Q: An exposed phenylalanine sits among arginines on a largely helical face of this target, an oxidoreductase from Alphaproteobacteria, possibly just one domain of it. The binder is a nanobody, numbered sequentially rather than by an antibody scheme.

Target: MKLIRDGKIAKDEWSYETESPKLPLKKPTIVDYEVWESTKDELLKQDVQIGVKLKSDQSPDLISKDLEQIGIVVLEFPLFRDGRPFSYAVLLRSRYNYKKEIRAVGNILQDQFNFLQRCGFSSVKVSEDIDETIWEKSVSRIKHVYQWSVDKSVPIKELRKKQ

Starting nanobody: QVQLQESGGGLVQPGGSLRLSCAASGRTSSDDPMSWFRQAPGKEREFVAVALFSEGKIFYADSVQGRFTVSRDDAKNTVYLQMNSLKPEDTAVYYCAIIKIRRGGRAKGYWGQGTQVTVSA

A model of the two together, with the target as the first chain:
């Protein structure tokens, strides 16, 4: 798995835990919501940042009161026709005003990187097969096209040609 | 609890328009996030819109931005996808999805069987 953040391969400094981790924590640590729910008070005493991973049936409402104390929210895309994580990112940014990192994990399709960015995701974990420059190209293409469309009235979609 | 039925699909020429409906048979509200996604035969799903109507926030995929519009009719418990300037690459089965966030913050997704849109000369 590769981490793509800000359009580039990045080192993933976070540990991922599906079970209660051994304390004290030595690294920034992402826990499943169930672990967060059961051990929040102890996790928040640690000297490292804590993140929470939400499955597709776990809405951001579950952690909305704790968001100021959460350093990253990870949203999992399941294998089936489930786009709920897109909505969760939009909820986090719009309803809950969450400013920190939102990460996509799971069944991530390369041709949806632009939509991920529009919904508020700032990083994605993908398979080793994925060309990470597609994320960079998506960001650059959007900026380039927006500046051009401000100066002219040609529809943006007709400018989605190869660069 | 909530059942969704998409309708309004059909055959249309390039440049044409269609309006898809997503009728819900249970209580929904403008607070319930909704999305539209599509899938062409033999291809992966593509999400084309996410809407939070109560927030006034609607996001579109780059492929449909400026051509598709999502709206809601509270009285009919129905969400619409207005599709203009249709292209052959818009050919797919279109699905709507609504998320009900339940007491305690658990969420359940509902989606229908889809409606076929075919764009060809």
């Amino acid at each position: 798995m590769k981490l793509i953040r800000d359009g580039k391969i990045a080192k993933d400094e976070w540990s991922y835990e599906t079970e209660s981790p051994k304390l004290p924590l030595k690294k920034p640590t992402i826990v499943d919501y169930e672990v967060w729910e059961s051990t929040k008070d102890e996790l928040l005493k640690q000297d490292v940042q804590i993140g929470v991973k939400l499955k597709s049936d776990q809405s951001p409402d579950l952690i909305s009161k704790d968001l100021e104390q959460i350093g990253i929210v990870v949203l999992e895309f399941p294998l089936f026709r489930d786009g709920r994580p897109f909505s969760y990112a939009v909820l986090l940014r719009s309803r809950y005003n969450y400013k920190k990192e939102i990460r996509a994990v799971g069944n991530i399709l390369q041709d949806q990187f632009n939509f991920l960015q529009r919904c508020g995701f700032s990083s994605v974990k993908v398979s080793e097969d994925i060309d990470e420059t597609i994320w960079e190209k998506s960001v650059s293409r959007i900026k380039h096209v927006y500046q051009w469309s401000v100066d002219k009235s040609v529809p943006i979609k007709e400018l989605r040609k190869k660069q | 609890q909530v059942q969704l039925q998409e309708s309004g699909g059909g055959l249309v020429q390039p440049g044409g328009s269609l309006r898809l409906s997503c009728a819900a048979s249970g209580r929904t509200s403008s607070d319930d996030p909704m999305s539209w996604f599509r899938q062409a035969p033999g291809k992966e799903r593509e999400f084309v819109a996410v809407a939070l109507f109560s927030e006034g926030k609607i996001f579109y995929a780059d492929s449909v931005q400026g051509r598709f519009t999502v709206s809601r009719d509270d009285a009919k418990n129905t969400v619409y996808l207005q599709m203009n300037s249709l292209k052959p690459e818009d050919t797919a089965v279109y699905y709507c999805a609504i998320i009900k966030i339940r007491r305690g913050g658990r969420a359940k997704g509902y989606w229908g069987q889809g409606t076929q849109v075919t764009v060809s000369a």

Where do the outcomes come from?

A: Structures and outcomes alike are computed, not measured. Each mutant is made from the running best and compared with it.

Q: If I101T were the only difference from the starting design, would predicted binding remain the same?

A: No, it would decrease. Ile101 in CDR3 packs on the target's Ser59, whereas threonine only grazes Ser59 and Asp61. The binder's Gly105 also loses a backbone hydrogen bond to Ser59, suggesting that the larger nonpolar side chain helps seat this loop.

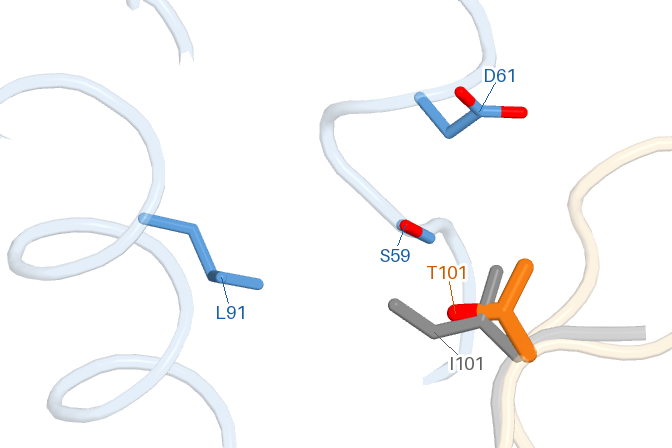
I101T beside the target's Ser59, Asp61 and Leu91, with the old side chain gray, the new one orange and target residues blue. In every panel, a dashed line is a polar contact in that particular model; a bond that most other predictions lack is treated as absent in the text.

Q: Does E55F/R106F/A107D/G109P undermine the running best's predicted binding?

A: Yes, severely, and no reliable pose emerges. The swaps remove CDR2's salt bridge to the target's Arg95 and alter CDR3 where Ala107 makes backbone hydrogen bonds to the target's Asp57 and Arg84. An aspartate there might repel Asp57, but no single swap can be blamed.

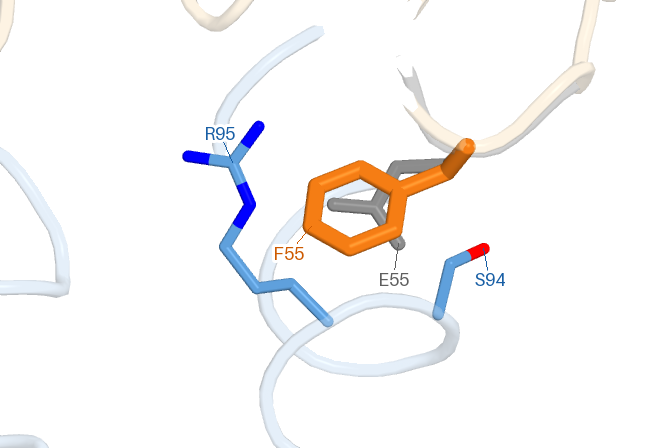
E55F overlaid on the running best's pose, near the target's Ser94 and Arg95.

Q: Determine whether predicted binding rises after R106V.

A: No, it falls. Both arginine and valine at this CDR3 position merely brush the target's Asp57, but the pose shifts. Losing a positive charge near that aspartate may matter, though the contacts alone don't establish it.

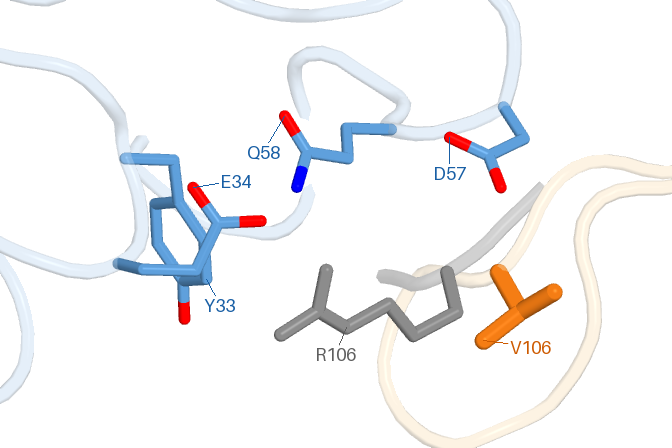
R106V near the target's Asp57 and Gln58.

Q: Is the I99T mutant predicted to hold the target more tightly?

A: Seemingly yes, and it becomes the running best. This CDR3 position packs on the target's Arg84 before and after, so the contacts don't explain the gain. A smaller side chain may fit more comfortably against the arginine.

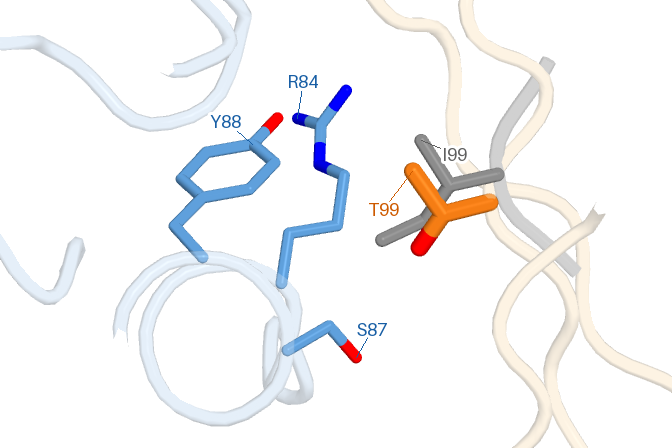
I99T beside the target's Arg84, Ser87 and Tyr88.

Q: What's the predicted binding outcome of D31S?

A: No meaningful shift. In the running best, Asp31 of CDR1 sits at the fringe of the target's Arg95, as does serine. Its negative charge appears to contribute little.

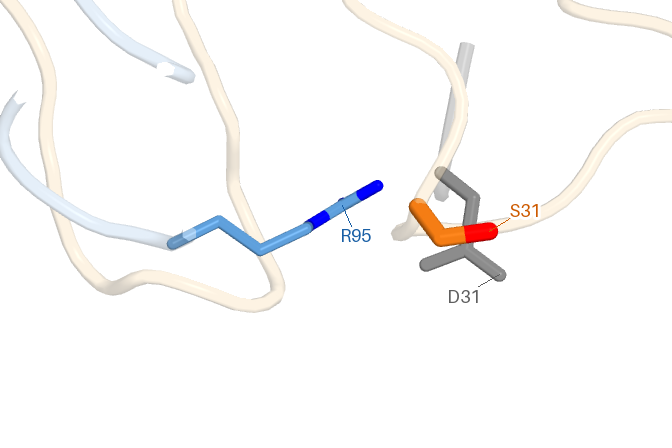
D31S near the target's Arg95.

Q: If D31N were the only difference from the running best, would predicted binding remain the same?

A: Yes, it would. Asparagine keeps aspartate's shape without the charge and likewise only skims the target's Arg95. The binder's Ser54 gains a hydrogen bond to that arginine, with no evident benefit.

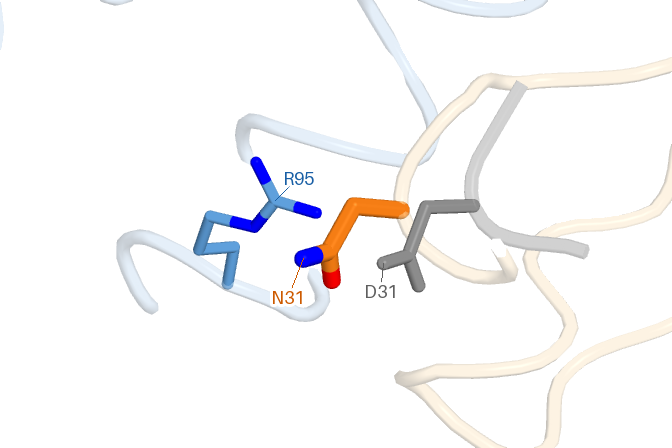
D31N near the target's Arg95.

Q: Does T99V undermine the running best's predicted binding?

A: No, it keeps pace, and Thr99 stays. Valine packs on the target's Arg84 just as threonine does. The two are similar in size, so the earlier gain over isoleucine probably reflects reduced bulk rather than the hydroxyl.

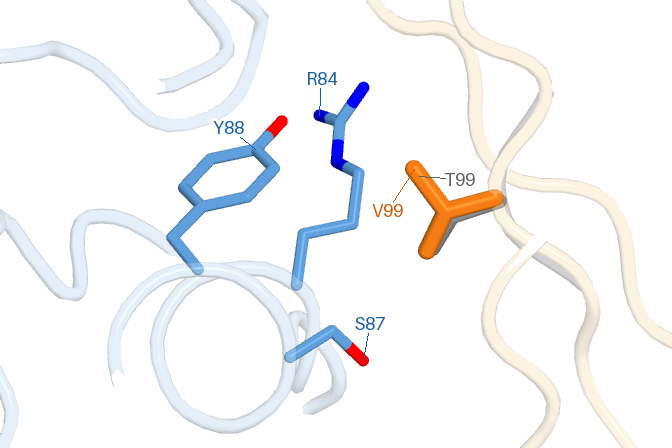
T99V beside the target's Arg84, Ser87 and Tyr88.

Q: Determine whether predicted binding rises after M34N/S35T/R102L/G109L.

A: Yes, it rises, and all four swaps carry forward. In CDR3, Gly109 hardly reaches the target's Arg84, while leucine packs on both Asp82 and Arg84. Thr35 in CDR1 just brushes the target's Ser87, and binder positions 34 and 102 make no lasting contact before or after. The leucine at 109 is a plausible contributor, but no mutant isolates it.

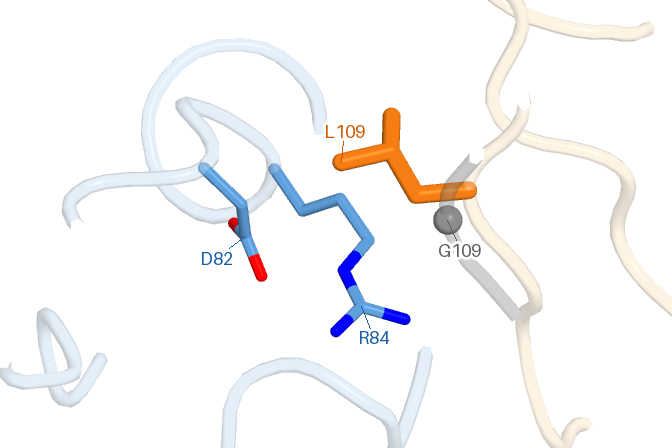
G109L beside the target's Asp82 and Arg84.

Q: Is the L52F mutant predicted to hold the target more tightly?

A: Seemingly not; its grip loosens sharply. Leu52 in CDR2 rests on the target's nonpolar Val90 and Leu91. Phenylalanine keeps both and adds Ser87, while the binder's Pro33 loses Leu91 and its Phe47 loses Arg81 and Asp82. The ring may disturb neighboring packing, but these changes don't clearly explain so large a drop.

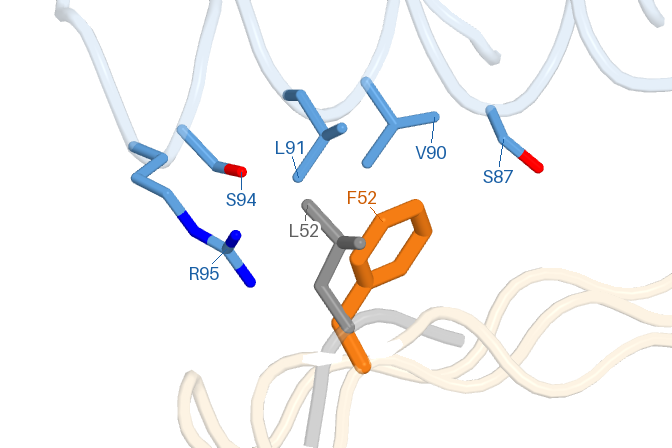
L52F among the target's Ser87, Val90 and Leu91.

Q: What's the predicted binding outcome of V50E/L52G/E55Y/R106E?

A: A large reduction, with no trustworthy pose. In CDR2, a charge replaces Val50 against the target's Ser87 and Phe115, glycine removes the side chain covering Val90 and Leu91, and tyrosine gives up the salt bridge to Arg95. In CDR3, Arg106, by now paired with the target's Asp57, turns acidic. Any of these could contribute.

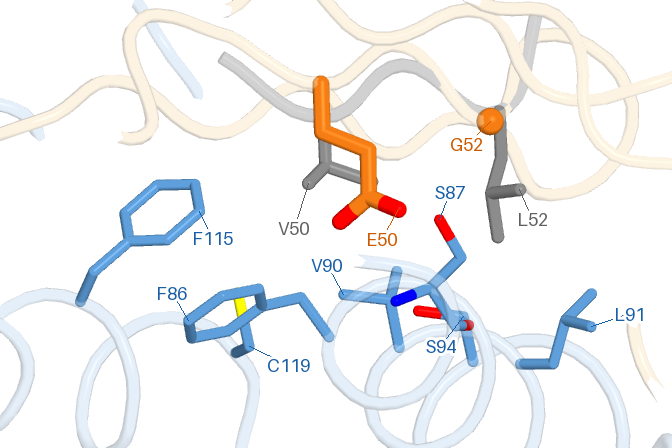
V50E and L52G overlaid on the running best's pose, near the target's Ser87, Val90, Leu91 and Phe115.

Q: If T35Y/S54Y/K57Y/I101K were the only difference from the running best, would predicted binding remain the same?

A: No, it would decrease steeply, and the binder's placement becomes uncertain. Tyrosines replace CDR1's Thr35 near the target's Ser87, along with CDR2's Ser54, which hydrogen-bonds to Arg95, and Lys57, which lies on Ser94. Lysine replaces CDR3's Ile101 against the target's Ser59 and Asp61. Crowding is plausible, but the effects can't be separated.

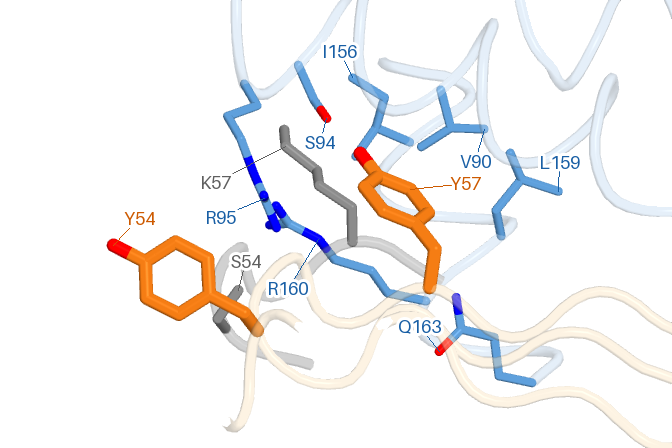
K57Y and S54Y with the target's Val90, Ser94 and Arg95.

Q: Does E55V undermine the running best's predicted binding?

A: No, it keeps pace. Glu55 in CDR2 packs on the target's Arg95 and forms a salt bridge with it, while valine only grazes Ser94. The bridge seems dispensable, perhaps because water competes for exposed charges.

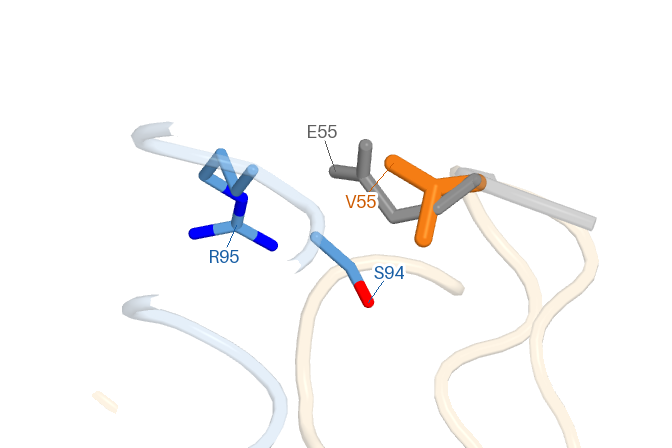
E55V near the target's Ser94 and Arg95.

Q: Determine whether predicted binding rises after L52Y.

A: No, it stays flat. Tyrosine covers the target's Val90 and Leu91 as leucine does, so ring size alone cannot explain phenylalanine's drop. The hydroxyl might favor a different ring placement, but the contacts leave this unresolved.

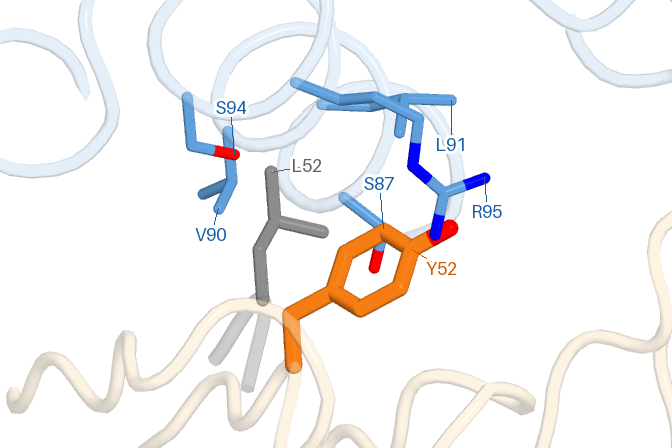
L52Y among the target's Ser87, Val90 and Leu91.

Q: Is the F59I mutant predicted to hold the target more tightly?

A: Seemingly yes, making it the running best. Just before the swap, Phe59 in CDR2 packs only on the target's Val90; isoleucine also reaches Arg118 and Cys119. A branched side chain may suit this nook better than a flat ring. The framework's Phe37 and Gln39 also gain contacts with the target's Arg81, and Arg45 with Phe80, though a few contacts elsewhere lapse.

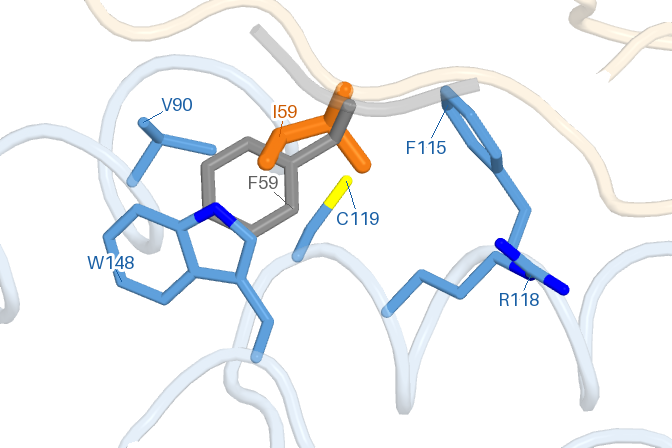
F59I among the target's Val90, Phe115, Arg118 and Cys119.

Q: What's the predicted binding outcome of K108E?

A: No meaningful shift. Reversing this CDR3 charge could in principle attract the target's Arg84, but lysine and glutamate both make only glancing contact with it.

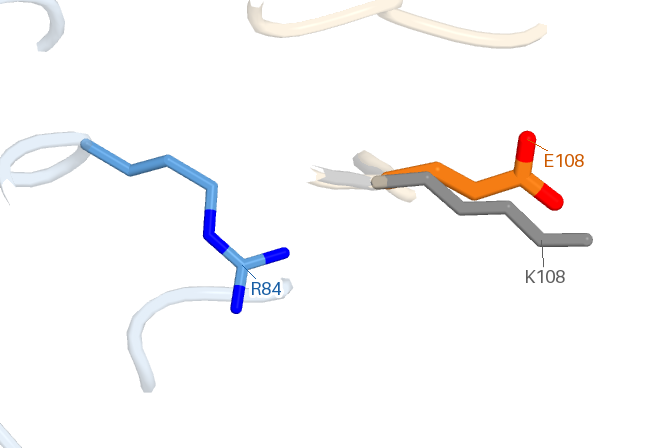
K108E near the target's Arg84.

Q: If E55D were the only difference from the running best, would predicted binding remain the same?

A: Yes, it would. The shorter aspartate keeps the salt bridge to the target's Arg95 but no longer reaches Leu91. Together with the valine result, this suggests a tolerant position.

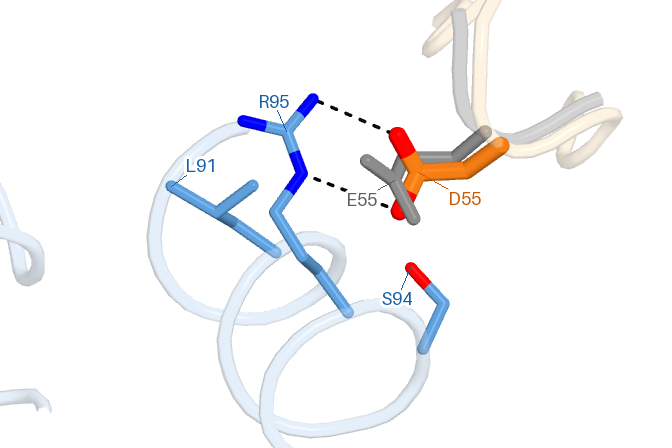
E55D near the target's Leu91, Ser94 and Arg95.

Q: Does V50W undermine the running best's predicted binding?

A: Yes, severely. Val50 in CDR2 fits against the target's Ser87 and Phe115. Tryptophan keeps both, adds Val90 and hydrogen-bonds to Ser87, but the framework's Phe37 and Gln39 lose the target's Arg81, and Arg45 loses its hydrogen bond to the Phe80 backbone. The large ring probably pushes the binder out of its seat, despite some new contacts elsewhere.

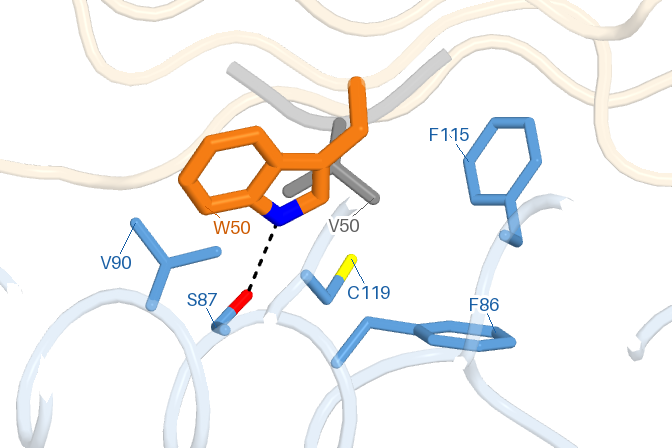
V50W among the target's Phe86, Ser87, Val90 and Phe115.

Q: Determine whether predicted binding rises after L109Y.

A: No, it stays flat. Tyrosine keeps this CDR3 position's packing on the target's Asp82 and Arg84, adds Arg81, and hydrogen-bonds to the backbone of Arg81 and Gly83. Losses elsewhere, including the binder's Arg45 packing on the target's Gln112, may offset those additions.

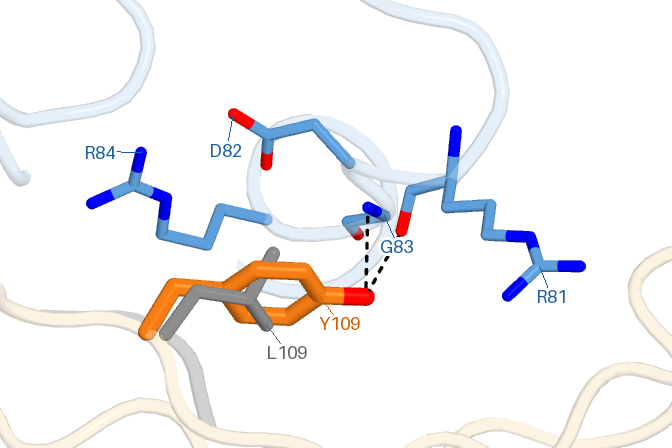
L109Y beside the target's Arg81, Asp82, Gly83 and Arg84.

Q: Which design is the overall best?

A: The one carrying M34N/S35T/I99T/R102L/G109L/F59I. It is predicted to bind far better than the start, with a confidently modelled interface.

Its sequence: QVQLQESGGGLVQPGGSLRLSCAASGRTSSDDPNTWFRQAPGKEREFVAVALFSEGKIIYADSVQGRFTVSRDDAKNTVYLQMNSLKPEDTAVYYCAITKILRGGRAKLYWGQGTQVTVSA

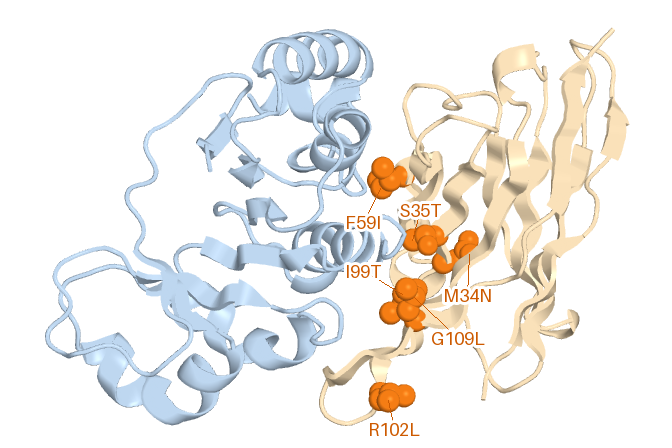
The final complex, with the target pale blue, the binder pale orange and side chains that differ from the start as orange spheres.

Q: What does this target want from a binder?

A: The predictions favor closely fitted nonpolar side chains over the target's Phe86, Ser87, Val90, Leu91 and Phe115. The binder supplies Phe47, a compact Val50, leucine or tyrosine at 52, and Ile59 reaching toward the target's Cys119. Framework residues Phe37, Gln39 and Arg45 hold the target's loop around Arg81, while Asp62 and Gln65 meet its Arg141 and Arg118, though none was varied.

In CDR3, the predictions favor threonine or valine at 99 and leucine or tyrosine at 109, all against the target's Arg84. They also favor keeping Ile101 and Arg106, beside the backbone hydrogen bonds from Gly105 and Ala107 to the target's Ser59 and Asp57. Charge at binder positions 31, 55 and 108 seems to matter little.

They disfavor tryptophan at 50, phenylalanine at 52, threonine at 101, valine at 106, and the combinations that put several bulky or charged swaps into contact positions at once. Extra contacts at one residue do not ensure better predicted binding, because the rest of the interface must stay seated.